Substitutions in a nanobody directed at a carrier domain-containing protein

The target is a carrier domain-containing protein from Alphaproteobacteria.

Target sequence: MSDIDKGLLEIIKGHAIGLTGEPTRETPIADLGIDSFSIVEIIYEVEEKLGVEVPFNANENPLGNMKTVGDLIDAVKKLAGKE

Starting nanobody (the binder), numbered sequentially along the chain: QVQLVESGGGLVQPGGSLRLSCAASGFTFEDYELYSLGWFRQAPGQGLEAVAAIIVIDGTTYYADSVKGRFTISRDNSKNTLYLQMNSLRAEDTAVYYCAANIVEGEEDPVYNFYWGQGTLVTVSS

This is the structural model for those sequences.
Amino acid sequence: MSDIDKGLLEIIKGHAIGLTGEPTRETPIADLGIDSFSIVEIIYEVEEKLGVEVPFNANENPLGNMKTVGDLIDAVKKLAGKE
Amino acid sequence: QVQLVESGGGLVQPGGSLRLSCAASGFTFEDYELYSLGWFRQAPGQGLEAVAAIIVIDGTTYYADSVKGRFTISRDNSKNTLYLQMNSLRAEDTAVYYCAANIVEGEEDPVYNFYWGQGTLVTVSS
């Protein structure tokens, strides 16, 4: 697991409501209580901590078809250009 | 197909007001799959910032600390439109404002989809 992945897990853990234990890539998004507000705050914190700017292009849905924390991490990395 | 179209941006002086609108299509605000609606913004040379949100099931609203007391999120389900009333505008409110929706499909194995529109520019300048 990369240093970037570990950083993203910590950011996501900080936004989770009522989560018992450490999130993993397999943790369902439903367990986090994440809403539209939380997703954007996660992106903002990623930009700040990774020192990247996320080019915002609303013509696509890069944050779609997500079930797990791993899906969220992968989507955020793609949005930020970190694949 | 889900679409969100923002409007109502423009040039306004500090202390002024604007009301942003977001027209939704491809779903209705009464659909049980709609989890939340919100407004986000991105200032020039800055990252994305969450501004306000509504959790649809119970109507709970959230605001960024930077806009509390000045901005009000609301909706009109009969028009399928989300609003952001922005009062006491400041230069630091200058940004492109995006409307967003979180649509969650399925009950046992939910799938999360986050959509946003093209944005509308708000410039606060004297």

All structures and outcomes described here are computational predictions, not measurements.

Trial 1 changes F to L at position 114 in the binder's CDR3. F114 rests against target I39 and V40 and shares a backbone hydrogen bond with target L63. Per the model, binding moves downward relative to the starting design, which remains the running best. The variant cannot be placed reliably; leucine may cover this hydrophobic patch less well than a ring does.

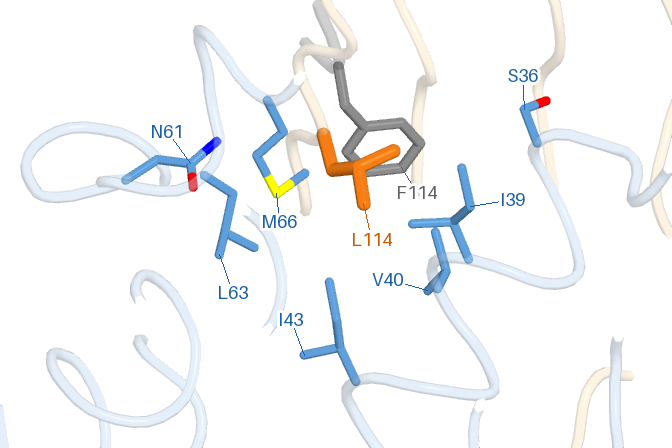
F to L at position 114, with the old side chain gray, the new one orange, and target residues including I39, V40 and L63 blue. Throughout, dashed lines are the polar contacts of just the one model drawn; the text counts only contacts that most of the models share.

Trial 2 replaces the same ring beside target I39 and V40, changing F to H at position 114. Next to the running best, the variant is predicted to bind about equally well, and it is not kept. The binder adopts a different pose, in which H114 hydrogen-bonds to target D35 and E41 and touches target F37 and S38. The tie therefore does not show that histidine suits the original patch.

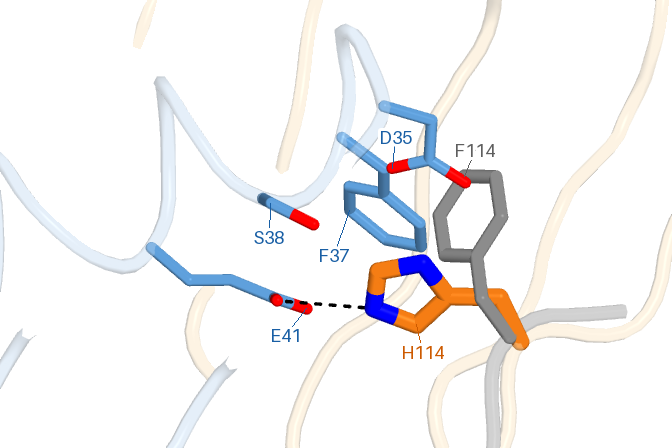
F to H at position 114 near target D35, F37, S38 and E41, with the old binder laid onto the new pose.

Trial 3 changes N to I at position 113 in CDR3, where asparagine touches target G64 and hydrogen-bonds to the backbone of target N65. The predicted effect on binding is unfavorable, and the substitution is dropped. No dependable pose emerges, but a branched nonpolar side chain may sit poorly against this loop's polar backbone.

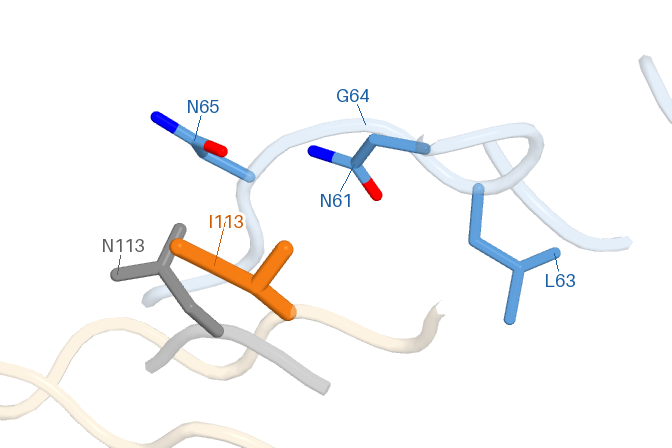
N to I at position 113 near target G64 and N65.

Trial 4 combines Y to L at position 35 in CDR1 with E to D at position 107 and Y to L at position 112 in CDR3. Binder Y35 touches target D35, and binder E107 has no lasting contact. Binder Y112 lies against target I29, A30 and M66 and pairs with the backbone of target N65 and M66. Built from the running best, the variant is predicted to be the weaker binder and is discarded. Its placement is uncertain, and no single substitution can be blamed.

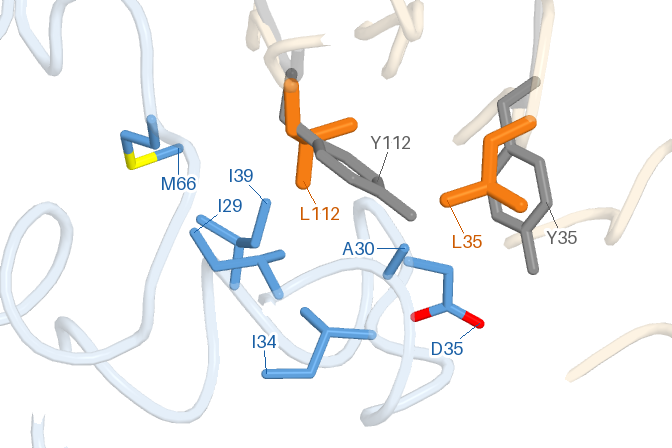
Y to L at positions 112 and 35 near target I29, A30, D35 and M66.

Trial 5 changes D to F at position 109, a CDR3 residue that forms a salt bridge with target K67. The computed strength of binding shrinks, so D109 stays. The pose is unresolved, but loss of the charge pair is a likely cause.

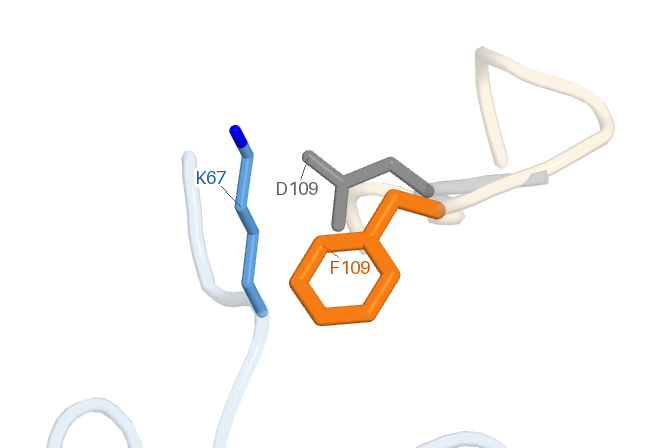
D to F at position 109 near target K67.

Trial 6 changes V to E at position 111 in CDR3, where valine rests on target N65 and K67. This pushes predicted binding downward and is not kept. No reliable structure results. Despite the nearby lysine, the site may favor compact nonpolar packing over another charge.

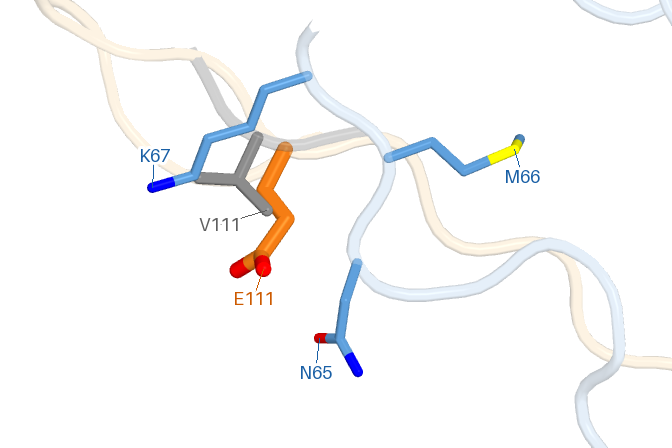
V to E at position 111 near target N65, M66 and K67.

Trial 7 changes N to R at position 102, a CDR3 residue that only grazes target S36. Per the model, binding moves downward, and the running best stands. The variant has no settled pose; arginine may be too long or too highly charged for this space.

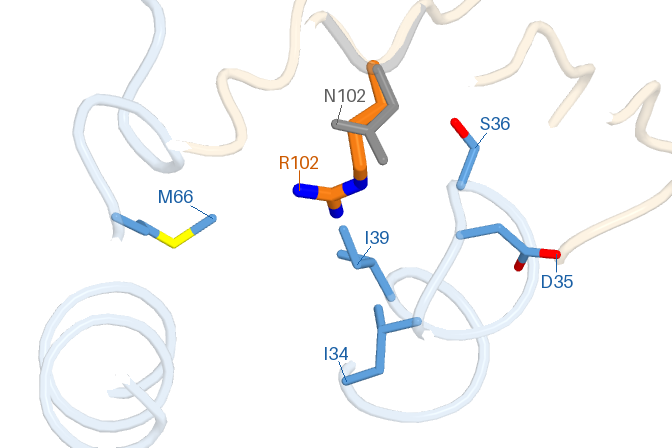
N to R at position 102 near target D35, S36 and I39, with the variant laid onto the earlier pose.

Trial 8 changes N to L at position 102, at the same glancing contact with target S36. Next to the running best, the variant is predicted to bind better, and it is carried forward. L102 packs against target S36, while binder W116 gains a hydrogen bond to the backbone of target P62 and loses contact with target L63. Leucine probably fills space that asparagine leaves open.

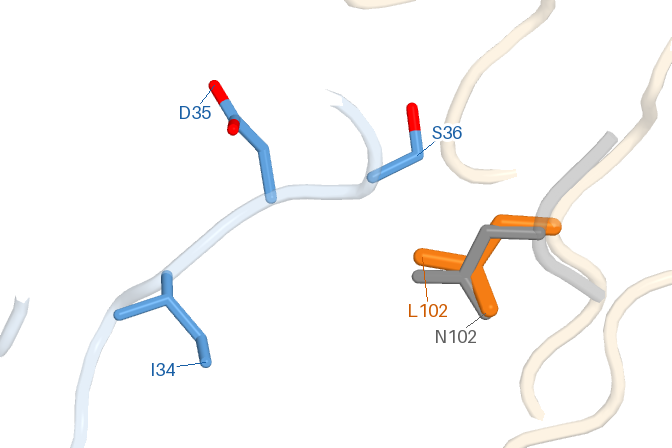
N to L at position 102 near target I34, D35 and S36.

Trial 9 combines S to I at position 36 in CDR1 with L to F at position 102 and Y to R at position 115 in CDR3. Binder S36 brushes target S36, binder L102 packs against it, and binder Y115 skims target N61. The predicted effect is strongly unfavorable, and none is kept. No trustworthy pose is found. Crowding around target S36 is plausible, although the substitutions cannot be separated.

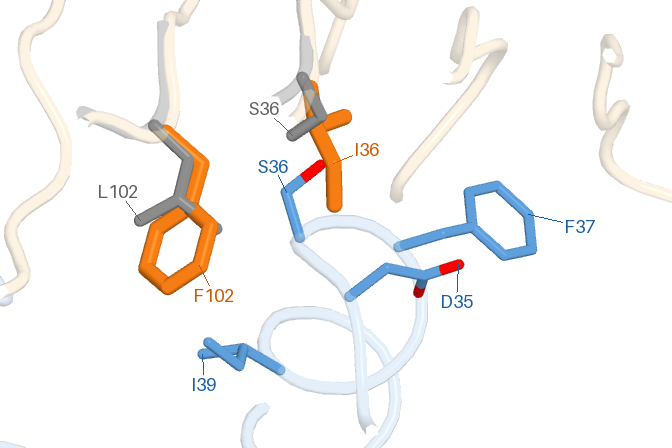
S to I at position 36 and L to F at position 102 near target D35, S36 and I39, with the variant laid onto the earlier pose.

Trial 10 combines Y to S at position 62 in CDR2, V to I at position 111 and Y to K at position 112. Binder Y62 touches target F37, binder V111 meets target N65 and K67, and binder Y112 covers target I29 and M66. The variant is predicted to be much the weaker binder and is discarded. It cannot be placed with confidence; removing aromatic rings from hydrophobic neighbors may contribute.

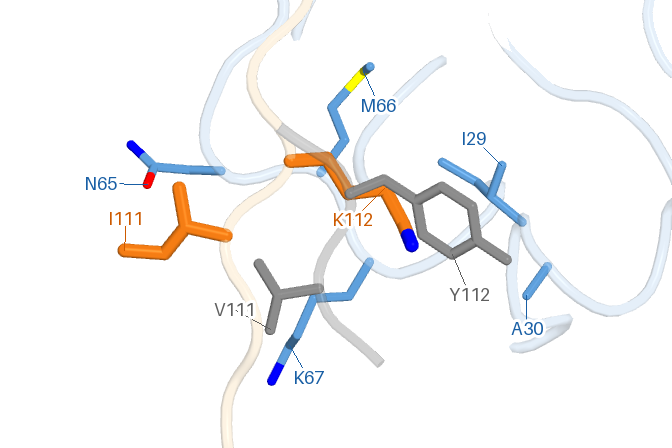
Y to K at position 112 and V to I at position 111 near target I29, N65, M66 and K67.

Trial 11 changes A to V at position 53, a CDR2 residue without steady contact in the running best. The computed strength of binding stays about the same, and alanine is retained. Valine reaches target V40, but this contact apparently adds little.

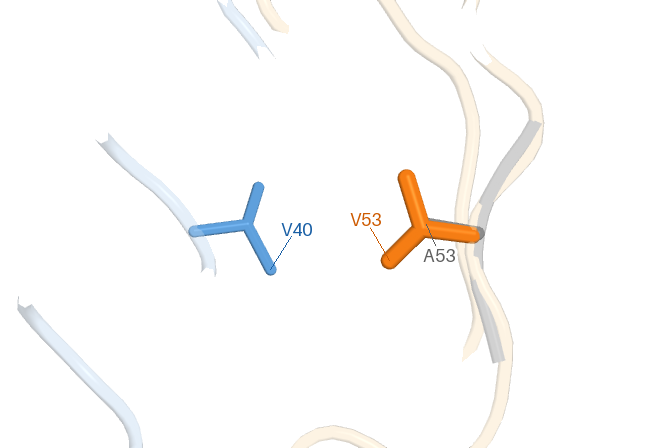
A to V at position 53 near target V40, with the old binder laid onto the new pose.

Trial 12 combines Y to H at position 35, E to R at position 105 in CDR3 and N to K at position 113. In the running best, binder Y35 and E105 lack stable contacts, while binder N113 engages target G64 and N65. Together the substitutions push predicted binding upward, and all are carried forward. H35 meets target D35, R105 has no regular partner, and K113 lightly touches target N61, G64 and N65. Binder S36 and L37 gain hydrogen bonds to target S36, while backbone pairing with target L63 and N65 is lost. Closer CDR1 engagement may explain the gain, but this trial isolates no substitution.

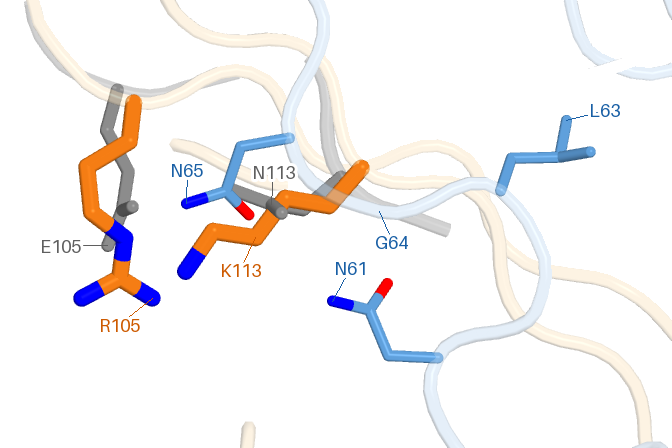
N to K at position 113 and E to R at position 105, shown with target N61, G64 and N65.

Trial 13 changes Y to L at position 112, where the ring covers target I29, A30 and M66. Per the model, binding moves downward, so Y112 stays. Leucine still touches target I29 and M66 and keeps the backbone bond to the latter, but misses target A30. The patch seems to prefer the broader ring.

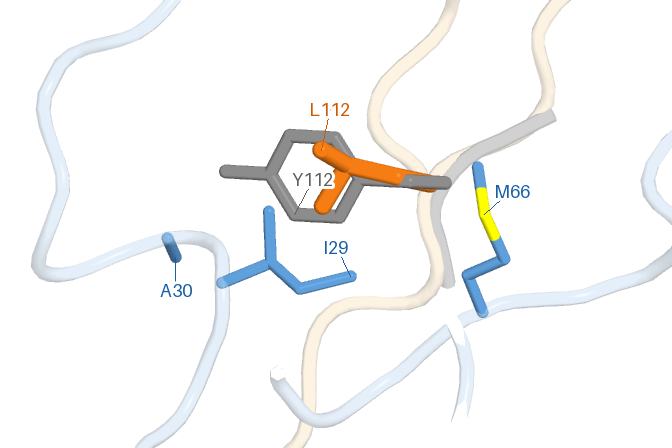
Y to L at position 112 near target I29, A30 and M66.

Trial 14 changes S to D at position 36, where the binder's serine hydrogen-bonds to the backbone of target S36. The variant is predicted to bind far better and becomes the running best. D36 keeps that bond, adds one to the side chain of target S36 and packs against it; binder F40 and L102 also close on that residue. A carboxylate plausibly suits this helix start, where it can accept hydrogen bonds from both backbone amide and hydroxyl.

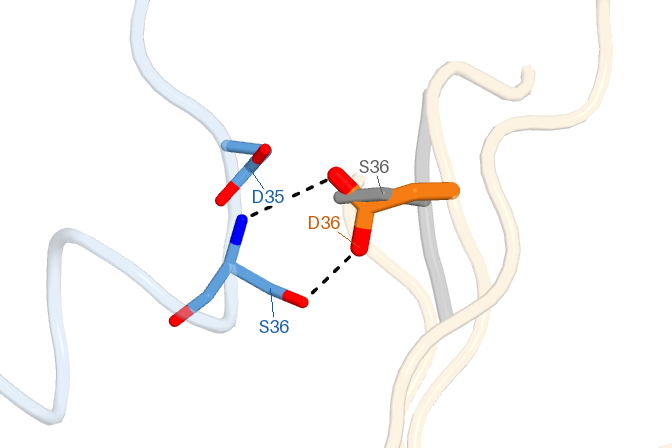
S to D at position 36 near target D35 and S36.

Trial 15 combines H to L at position 35, D to S at position 36 and K to N at position 113. The old residues engage target D35, S36 and G64, respectively. The predicted effect is strongly unfavorable, and the set is dropped. N113 recovers its bond to target N65, but binder L35 and S36 merely brush target S36. Given trial 14, losing the aspartate is probably a major cause.

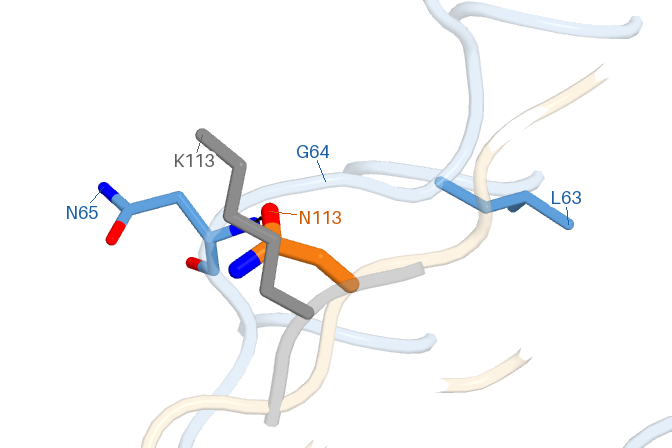
K to N at position 113 near target L63, G64 and N65.

Trial 16 changes L to M at position 102, where leucine now contacts target D35 and S36. The variant is predicted to be much the weaker binder, so L102 stays. Methionine touches the same residues, and the contacts do not explain the loss. Its different shape or greater flexibility may matter.

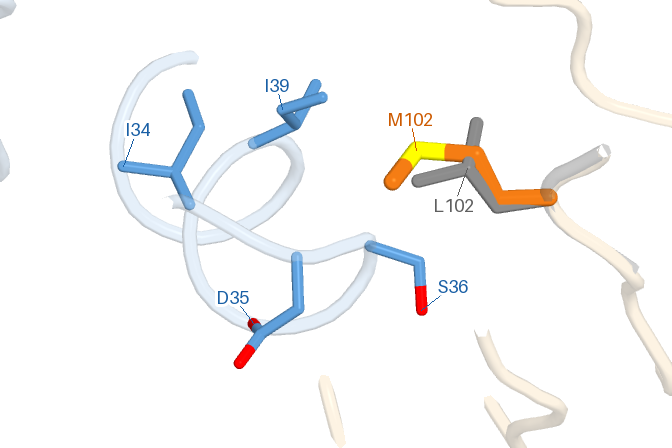
L to M at position 102 near target D35, S36 and I39.

Trial 17 combines L to I at position 102, P to A at position 110 and Y to N at position 112, all in CDR3. Binder L102 meets target D35 and S36, binder P110 grazes target A30, M66 and K67, and binder Y112 covers target I29, A30 and M66. The computed strength of binding shrinks sharply, and none is kept. I102 additionally reaches target I39, while A110 remains peripheral. N112 hydrogen-bonds to the backbone of target M66 but packs only against target I29. Loss of the ring likely contributes, as in trial 13, and removing proline may loosen the loop.

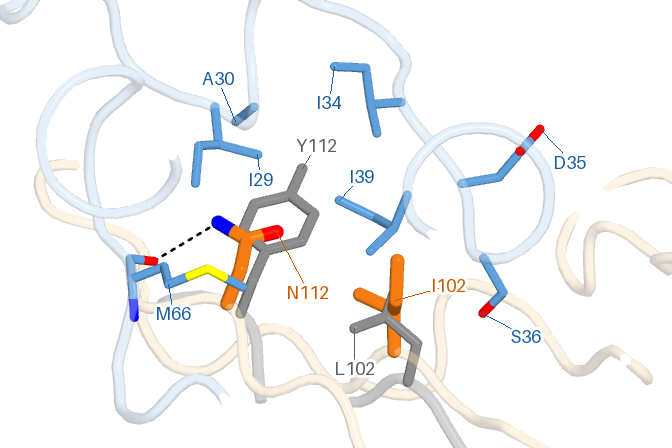
Y to N at position 112 and L to I at position 102 near target I29, S36, I39 and M66.

Trial 18 changes H to L at position 35, where histidine rests on target D35. This pushes predicted binding downward, so H35 stays. Leucine only skims target I34 and D35, suggesting that a polar ring is a better neighbor for the acidic side chain.

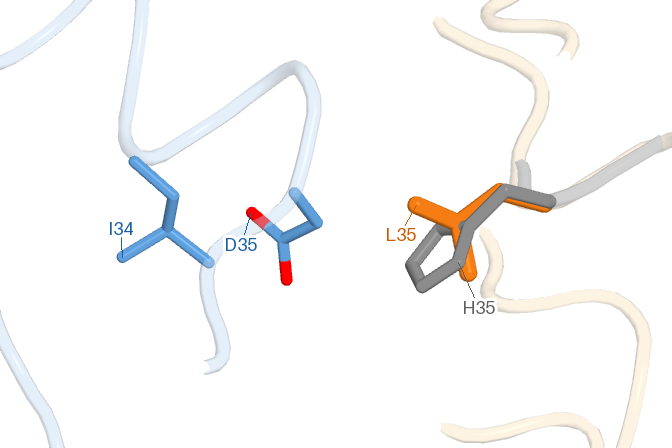
H to L at position 35 near target I34 and D35.

Trial 19 combines D to E at position 109, V to W at position 111 and F to W at position 114. Binder D109 pairs with target K67, binder V111 touches target N65 and K67, and binder F114 contacts target S36, I39 and L63. Per the model, binding moves far downward, and the set is discarded. E109 keeps the salt bridge, W111 keeps valine's partners, and W114 adds contacts with target V40 and I43 and a hydrogen bond to target S36. However, binder L102 leaves target S36, and binder Y112 and W116 lose hydrogen bonds to target N65 and P62, respectively. The larger side chains may displace their neighbors, although their separate effects are unknown.

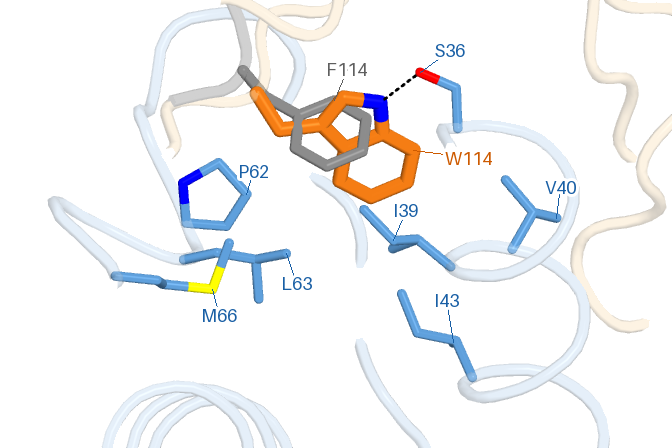
F to W at position 114 near target S36, I39, V40, I43 and L63.

The overall best design comes from trial 14 and is predicted to bind far better than the start, with a confidently modelled interface. It carries Y to H at position 35, S to D at position 36, N to L at position 102, E to R at position 105 and N to K at position 113.

Final sequence: QVQLVESGGGLVQPGGSLRLSCAASGFTFEDYELHDLGWFRQAPGQGLEAVAAIIVIDGTTYYADSVKGRFTISRDNSKNTLYLQMNSLRAEDTAVYYCAALIVRGEEDPVYKFYWGQGTLVTVSS

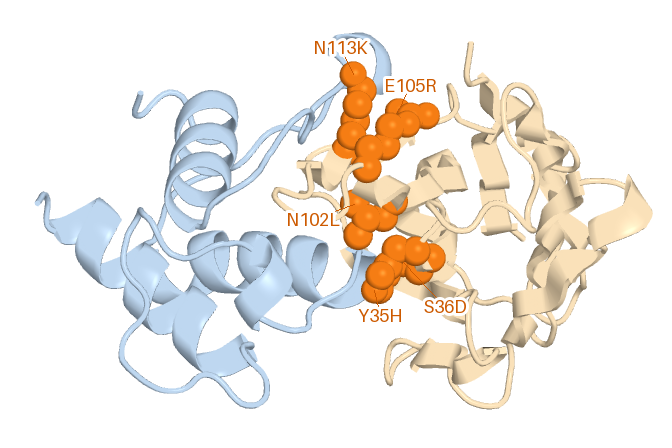
The final complex, with the target pale blue, the binder pale orange, and side chains that differ from the start as orange spheres.

The predictions favor a binder that closely surrounds target D35 and S36, with a hydrogen-bonding aspartate at position 36, leucine specifically at 102 and histidine rather than leucine at 35. Further along CDR3, they favor an acid at 109 for target K67, a compact valine at 111, tyrosine at 112 over target I29, A30 and M66, and phenylalanine at 114 against target I39 and L63. The separate value of binder R105 and K113 is unresolved. Binder F40, L48, A50, Y62, Y98 and W116 cover the hydrophobic surface formed by target F37, V40 and F56, although none is tested alone. The predictions disfavor long side chains at 102, leucine in place of the rings at 112 and 114, glutamate at 111, isoleucine at 113, and enlarging several interface residues at once, even when this adds contacts.